How can one protein surface satisfy both greasy and charged side chains? The target, a predicted nucleotidyltransferase from Sulfobacillus thermosulfidooxidans, presents helical isoleucines and a phenylalanine beside loops and strands rich in aspartate and serine. A binder must cover the nonpolar groups while replacing any hydrogen bonds to water that it takes from the polar ones. The binder here is a nanobody, with binding loops CDR1, CDR2 and CDR3. All structures and effects on binding are computed, not measured.

Target sequence: MLHPVIVQHLDALRALCEQEQISQCVIFGSATRTDFRAGISDVDIIVTFEPDQVVTAFRLSRLAQTISQIVGHSVDLHTWSEIHPKIQSIIKRNGVTIFERRAG

Starting nanobody: QVQLVESGGGLVQAGGSLTLSCVASGRTDYIIHTGWFRQAPGKEREFVAAISFMVDRTNYADSVKGRFTISRDDAKNTVYLQMNSLKPEETAVYYCAAADIFSSNIRSQGGNYWGQGTQVTVSS

The predicted pose of the binder on its target:
């Protein structure tokens, strides 16, 4: 279940994913639950870029700011490779994928 | 469920050192973040330090940077706070807090689980 803070902006977020060459975007944490606190809570997001994209800390920081402007909340942005495998499995089981590009 | 138990508090002279421990038990597999907070009498609880198990990152309040170090021992399900060069104004009850993967604001809001606290008293 996605909190309205995300649902209200899905079209904009998906357009941004296309624009930024993102192949997958996953929301996790409280934005997928009823205990999200508007104006206080961060939005936790994992992005995967297309295979040939260069992913830098600067690019992630800029992207997090852009998403934050869209949803009106602070964004904590991650990639799968920085997350410990045990936690990755939990997120894959419990997260909500809002964008996923078909292989092609 | 998760239980957190703090230990290591006590009385120390200004300039001295203490090490606090936070032992987690129960369903610890979902815990991604453990932090320390403190509350002096009549004051709001404030953030001290945190360590992320998710991305192996530490974070500190400005007032303790360079003097306090947070660390973990995964085998013991224990997080430590090494406190050096302690000041009288750091007298407080110190609380361990943990966030699971479902927490809303892991870094700045503590977490889903809290310990009962351990008293630290720094005498001048």
């Amino acid at each position: 279940m996605l909190h309205p803070v995300i649902v209200q902006h899905l079209d904009a977020l998906r357009a941004l994913c296309e624009q930024e060459q993102i192949s997958q975007c996953v929301i996790f944490g409280s934005a997928t639950r009823t205990d999200f606190r508007a104006g206080i809570s961060d939005v936790d997001i994992i992005v995967t870029f297309e295979p040939d994209q260069v992913v830098t800390a600067f690019r992630l920081s800029r992207l997090a700011q852009t998403i934050s402007q869209i949803v009106g909340h602070s964004v904590d942005l991650h990639t799968w490779s920085e997350i410990h495998p045990k936690i990755q499995s939990i997120i894959k089981r419990n997260g909500v994928t809002i964008f996923e590009r078909r292989a092609g | 469920q998760v239980q957190l138990v703090e230990s290591g508090g006590g009385l120390v002279q200004a300039g001295g050192s203490l090490t606090l421990s936070c032992v987690a038990s129960g369903r610890t597999d979902y815990i991604i973040h453990t932090g320390w907070f403190r509350q002096a009498p009549g004051k709001e609880r404030e953030f001290v330090a945190a360590i992320s198990f998710m991305v192996d990152r530490t974070n500190y309040a400005d007032s303790v940077k360079g003097r306090f170090t947070i660390s973990r021992d995964d085998a013991k399900n224990t997080v430590y706070l090494q406190m050096n060069s302690l000041k009288p104004e750091e007298t407080a009850v110190y609380y361990c807090a943990a966030a699971d993967i479902f927490s809303s604001n892991i870094r700045s809001q503590g977490g889903n689980y809290w310990g009962q606290g351990t008293q630290v008293t720094v005498s001048s």

Numbering runs sequentially along each chain. Every mutation is in the nanobody, and each mutant is built on and compared with the working design, the best so far.

Mutant 1. What does Y30I+F53Q+F102L, one mutation in each CDR, do to the starting design?

Result: It is predicted to destabilize the complex. Originally, Tyr30 rests on target Ile90, the Phe53 backbone hydrogen-bonds to target His84, and Phe102 lies against target Arg33 and Asn94. The mutant has no reliable pose to inspect. Losing aromatic surface may be the cost, but no single mutation can be blamed.

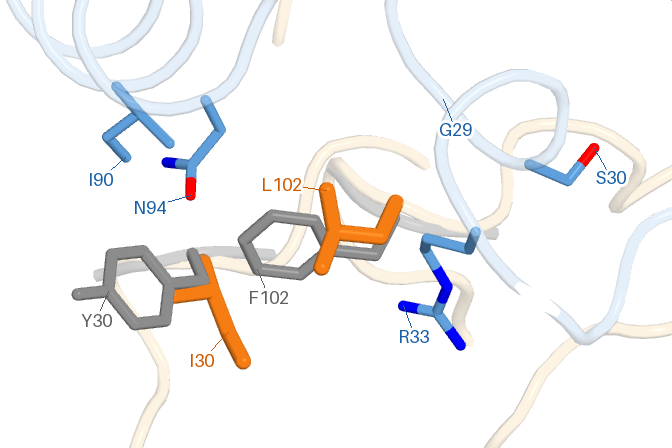
F102L and Y30I with target Arg33, Ile90 and Asn94 in blue, the old side chains in gray and the new in orange. Throughout, dashed lines are the polar contacts of just the one model drawn; a bond that most other predictions lack is treated as absent in the text.

Mutant 2. What happens when F102Y adds a hydroxyl to this CDR3 ring?

Result: Predicted stability is about the same. Tyrosine keeps the packing on target Arg33 and Asn94 and adds a hydrogen bond to Asn94. An exposed hydrogen bond may gain little, since both partners could otherwise bond to water.

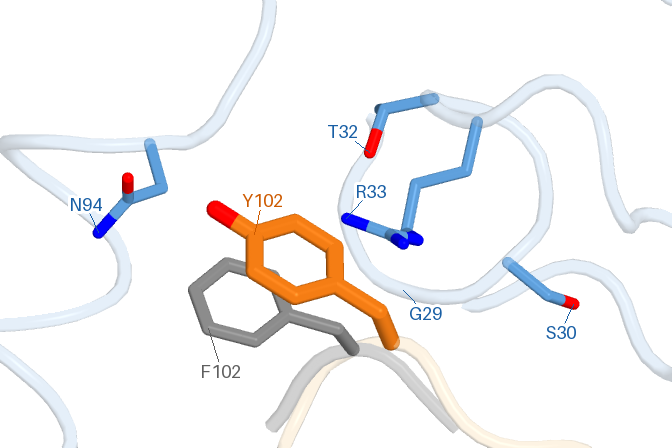
F102Y with target Arg33 and Asn94.

Mutant 3. How does D56M, replacing an acid in CDR2 with a nonpolar chain, fare?

Result: The complex is predicted to be about as stable as before. Asp56 only grazes target His84, and methionine finds no lasting partner, which suggests a peripheral position. The starting nanobody remains the working design.

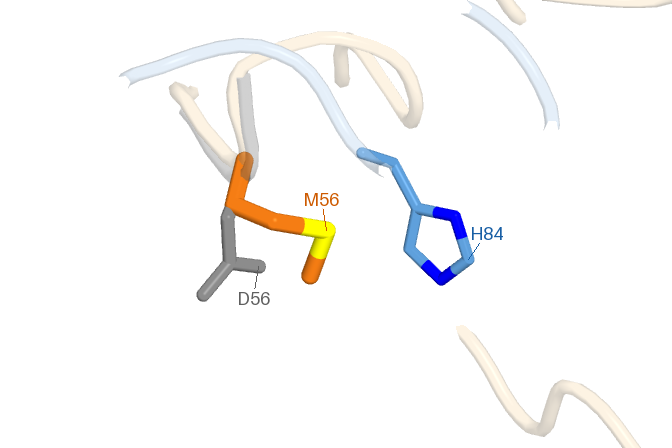
D56M with target His84.

Mutant 4. What follows from I32L+F102W+S104G, in CDR1 and CDR3?

Result: The combination is predicted to stabilize the complex and becomes the working design. Leu32 packs on target Ile87, as isoleucine did. Trp102 keeps target Arg33 but not Asn94. Gly104 gives up serine's hydrogen bond to target Ser41 and just brushes target Ser30, while nanobody Ile101 leaves target Phe28. These contacts do not explain the gain. A broader ring or a more pliable backbone might help, but neither is tested alone.

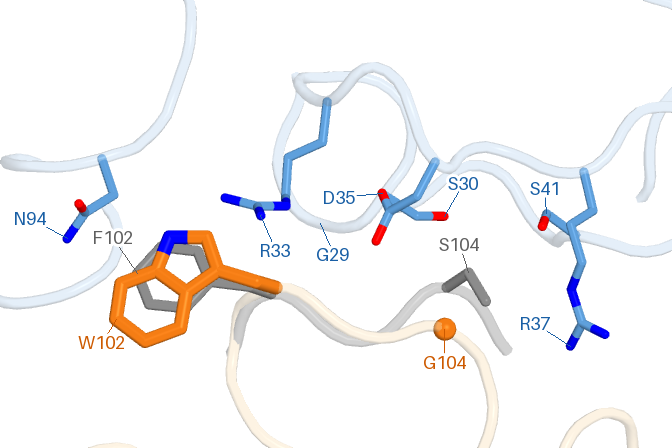
F102W and S104G with target Ser30, Arg33, Ser41 and Asn94.

Mutant 5. What is the effect of removing a positive charge from CDR2 with R57N?

Result: No appreciable change in stability is predicted. Arg57 forms a salt bridge with target Glu82, whereas the shorter asparagine makes no persistent contact. The bridge seems to contribute little, perhaps because water solvates both charges well. Arg57 stays.

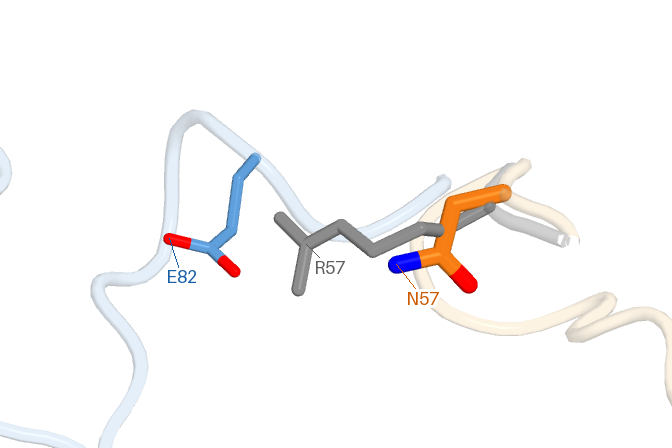
R57N with target Glu82.

Mutant 6. How does the complex respond to M54Y in CDR2?

Result: A large destabilization is predicted. Met54 nestles among target Phe28, His78, Ile83 and Ile87, and its backbone hydrogen-bonds to that of target His84. With tyrosine, no dependable pose emerges. A rigid ring with a polar tip probably cannot fit the space that the flexible methionine fills.

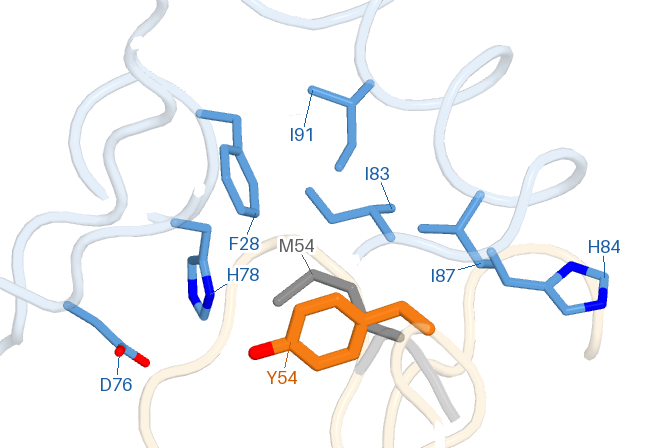
M54Y with target Phe28, His78, Ile83, His84 and Ile87.

Mutant 7. What does S103K, placing a long, positive side chain in CDR3, do?

Result: This mutation is predicted to stabilize the complex, and it joins the working design. Ser103 only skims target Gly29, Ser30 and Asp44, whereas Lys103 makes a backbone-to-backbone hydrogen bond with target Ser30. Since the side chain does not make that bond, lysine may act by settling the loop's position. Its charge may also suit this acidic region.

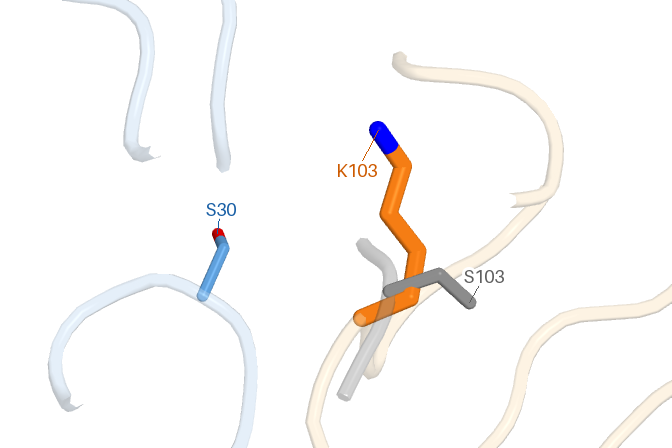
S103K with target Ser30.

Mutant 8. What is the outcome of Y30I+D56S+K103Y, spread over all the CDRs?

Result: Together they are predicted to destabilize the complex severely. Ile30 hardly reaches target Ile90, and Ser56 loses aspartate's faint touch on target His84. Tyr103 drops the backbone bond to target Ser30 and merely grazes target Arg37. Nanobody Ser108 also loses its hydrogen bond to target Asp42. Given mutant 3, positions 30 and 103 are the likelier causes.

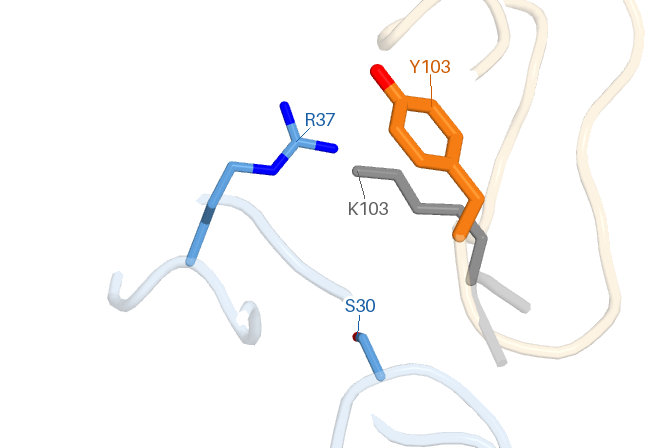
K103Y with target Ser30 and Arg37.

Mutant 9. How does F53L+W102Y+K103S, in CDR2 and CDR3, compare?

Result: The prediction is a less stable complex. Leu53, like the phenylalanine at this stage, scarcely meets the target. Tyr102 preserves tryptophan's current contacts, a backbone bond to target Ser30 and packing on Arg33 and Asn94, and adds a hydrogen bond to Asn94. Ser103, however, loses its backbone bond to target Ser30. Nanobody Ile101, Asn105 and Ser108 also lose hydrogen bonds to target Gly29, Asp76 and Asp42, respectively. Undoing S103K plausibly loosens the loop, though the other mutations may contribute.

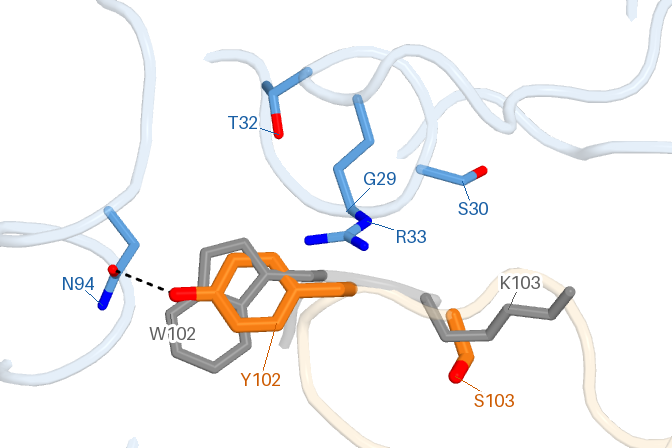
W102Y and K103S with target Ser30, Arg33 and Asn94.

Mutant 10. What happens when N105H exchanges an amide for a ring in CDR3?

Result: Histidine is predicted to destabilize the complex. Asn105 packs on target Asp42 and hydrogen-bonds to target Asp76 and, through its backbone, Asp44. His105 keeps only the packing, and the backbone bond from nanobody Ile101 to target Gly29 disappears. The compact amide probably fits among these carboxylates more easily.

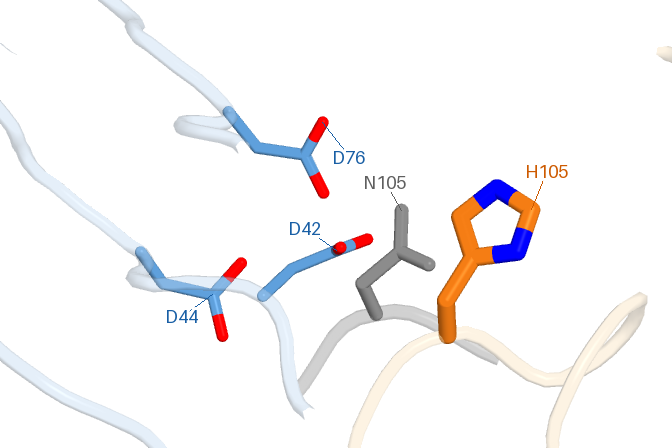
N105H with target Asp42, Asp44 and Asp76.

Mutant 11. What does M54L, swapping one nonpolar CDR2 side chain for another, do?

Result: It is predicted to destabilize the complex greatly. Leucine retains target Phe28, His78 and Ile83 and the backbone bond to His84, but loses Ile87. In CDR3, Ile101, Asn105 and Ser108 lose their hydrogen bonds to target Gly29, Asp76 and Asp42. Taken with mutant 6, this suggests that the pocket selects for methionine's long, unbranched shape, and that a misfit here disturbs the neighboring loop.

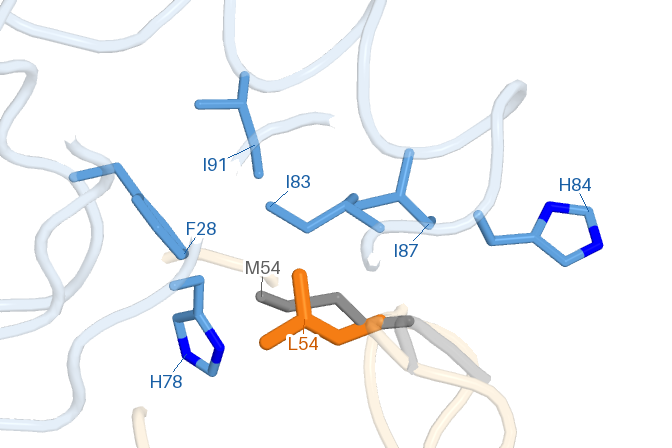
M54L with target Phe28, His78, Ile83, His84 and Ile87.

Mutant 12. What comes of F53W+G104R+S108D, a larger ring in CDR2 and opposite charges in CDR3?

Result: Predicted stability falls. Trp53 remains marginal to the interface. Where glycine barely met the target, Arg104 forms salt bridges with target Asp44 and Asp76. Nanobody Arg57 also pairs with Asp76, and nanobody Asp56 and Arg72 hydrogen-bond to target His84. Against this, Asp108 loses serine's bond to target Asp42, which may repel it, and nanobody Ile101 and Asn105 lose theirs to target Gly29 and Asp76. The new charge pairs apparently do not make up for the disturbance.

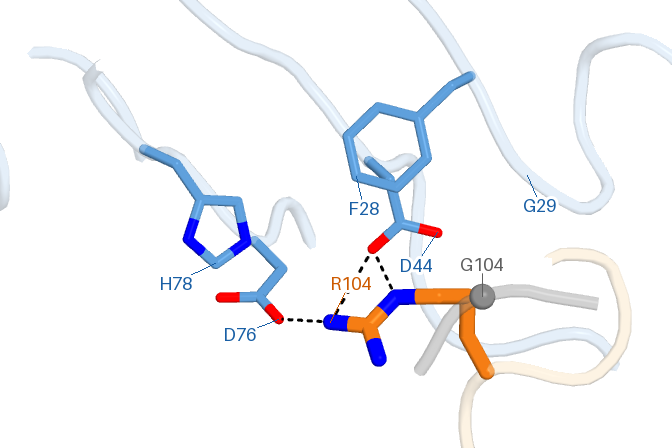
G104R with target Asp44 and Asp76.

Mutant 13. How does L32P+F53L+D56N, in CDR1 and CDR2, fare?

Result: The complex is predicted to be far less stable. Leu32 by now spans target Phe28 and Ile87, but proline reaches only Ile87. Leu53 settles against target His84, and Asn56 has no stable partner. Although nanobody Trp102 gains target Gly29, Ile101 loses its backbone bond there, Met54 loses target His78, and Val55 loses target Glu82. Proline's constrained backbone could shift the loops, but its effect is not isolated.

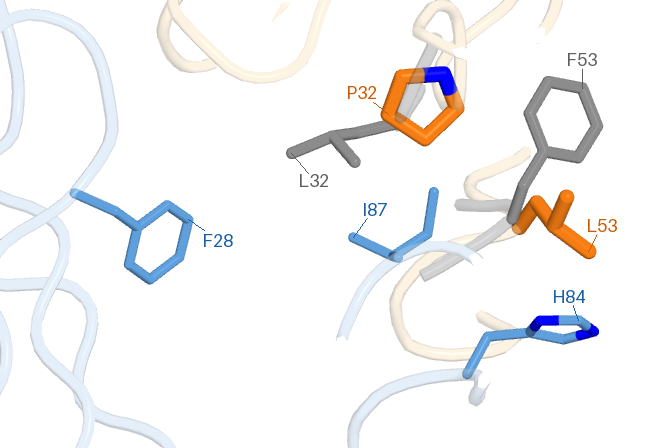
L32P and F53L with target Phe28, His84 and Ile87.

Mutant 14. What is the effect of K103N+G104H+Q109F, all in CDR3?

Result: This set is predicted to destabilize the complex. Asn103 loses the backbone bond to target Ser30 and only brushes target Asp35. Phe109 cannot replace glutamine's side-chain hydrogen bonding and loses contact with target Ser41. His104 gains a bond to target Asp44, and nanobody Trp102 and Ile106 gain packing on target Gly29 and Asp76. Yet nanobody Ile101, Asn105 and Ser108 lose their hydrogen bonds, suggesting that the loop settles into a poorer arrangement.

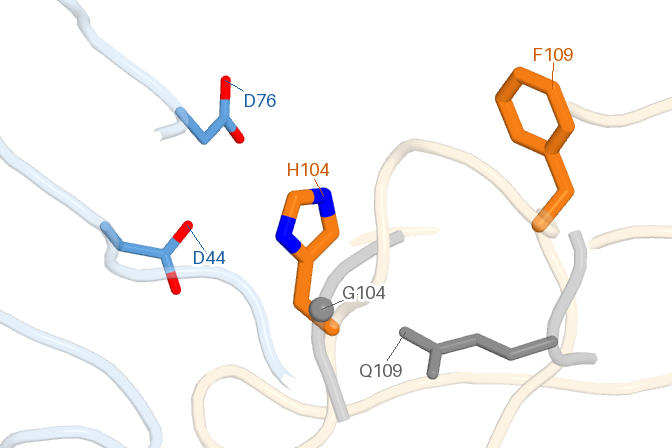
Q109F and G104H with target Asp44 and Asp76, the old binder laid onto the new pose.

Mutant 15. What happens when Y30E puts an acid in CDR1?

Result: Destabilization of the complex is predicted. Glutamate still packs on target Ile90, but nanobody Ile101 loses its backbone bond to target Gly29. A charged chain is probably a poorer cover for isoleucine than a broad aromatic ring.

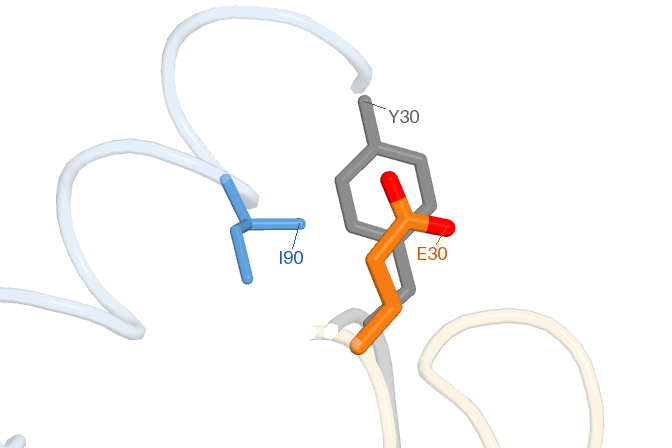
Y30E with target Ile90.

Mutant 16. How does Y30T, a small polar residue at the same position, compare?

Result: Threonine is predicted to destabilize the complex sharply. It scarcely reaches target Ile90, and nanobody Asn105 switches its hydrogen bond from target Asp76 to Asp42. The short side chain likely leaves uncovered the nonpolar surface that tyrosine shields.

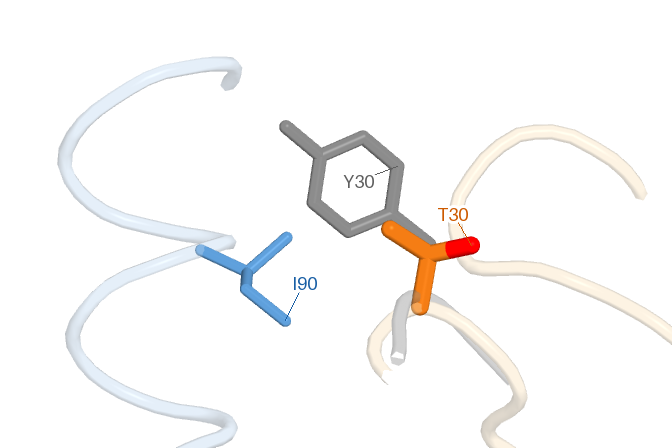
Y30T with target Ile90.

Mutant 17. What about Y30V, similar in shape to threonine but nonpolar?

Result: Valine is predicted to destabilize the complex, though less than threonine. It too makes only a glancing contact with target Ile90. Across these substitutions, both reach and nonpolar surface seem to matter: glutamate has reach, valine is nonpolar, threonine is short and polar, and tyrosine offers both properties.

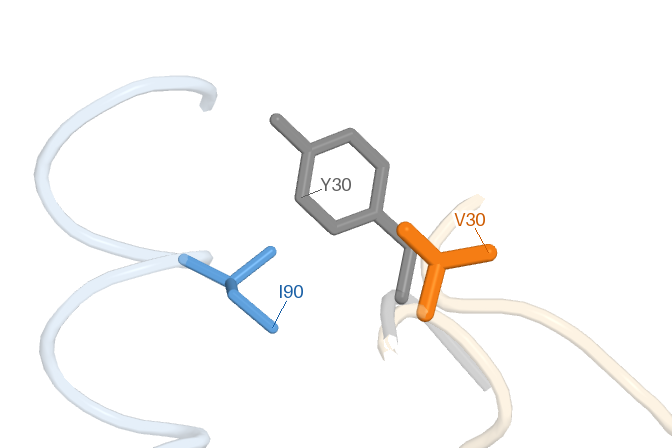
Y30V with target Ile90.

Mutant 18. What does S108N, replacing a hydroxyl with an amide in CDR3, do?

Result: It is predicted to stabilize the complex greatly and becomes the working design. Asn108 keeps the hydrogen bond to target Asp42 and adds packing on target Ile40. Nanobody Lys103 gains a salt bridge with target Asp35, while Asn105 exchanges its bond to target Asp76 for bonds to Asp44 and the Asp42 backbone. The longer, neutral hydrogen-bond donor appears to seat the whole loop better.

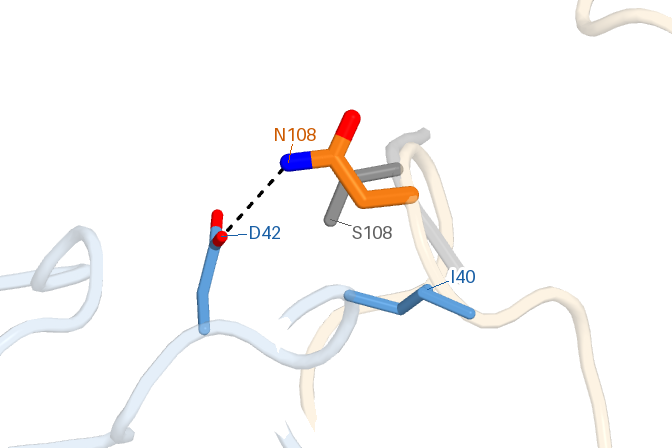
S108N with target Ile40 and Asp42.

The best design overall carries I32L+F102W+S103K+S104G+S108N. It has a confidently modelled interface and is predicted to form a far more stable complex than the starting nanobody.

Final nanobody: QVQLVESGGGLVQAGGSLTLSCVASGRTDYILHTGWFRQAPGKEREFVAAISFMVDRTNYADSVKGRFTISRDDAKNTVYLQMNSLKPEETAVYYCAAADIWKGNIRNQGGNYWGQGTQVTVSS

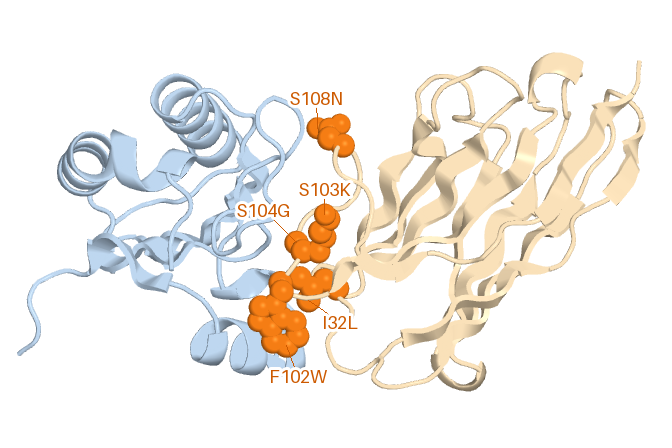
The final complex, with the target pale blue, the binder pale orange and side chains that differ from the start as orange spheres.

What, then, does this target want? On its nonpolar side, the predictions favor a flexible, unbranched methionine at nanobody position 54, among target Phe28, His78, Ile83 and Ile87, and a large aromatic residue at 30, over target Ile90. Aliphatic side chains at nanobody positions 32 and 101 complete this cover.

On the polar side, they favor a CDR3 whose backbone pairs with target Gly29 and Ser30. The best arrangement has an aromatic ring at nanobody position 102 against target Arg33, lysine at 103 near target Asp35, and glycine at 104. Neutral amides at 105, 108 and 109 hydrogen-bond to target Asp44, Asp42 and Ser41, respectively. The preferences at 32, 102, 104 and 109 are less certain, since the evidence for them comes from combined mutations.

The predictions argue against leucine or tyrosine at nanobody position 54, short or acidic residues at 30, and histidine at 105, while the changes tried alone at 56 and 57 matter little. They give no reason to add a salt bridge or hydrogen bond at the expense of the CDR3 backbone's fit.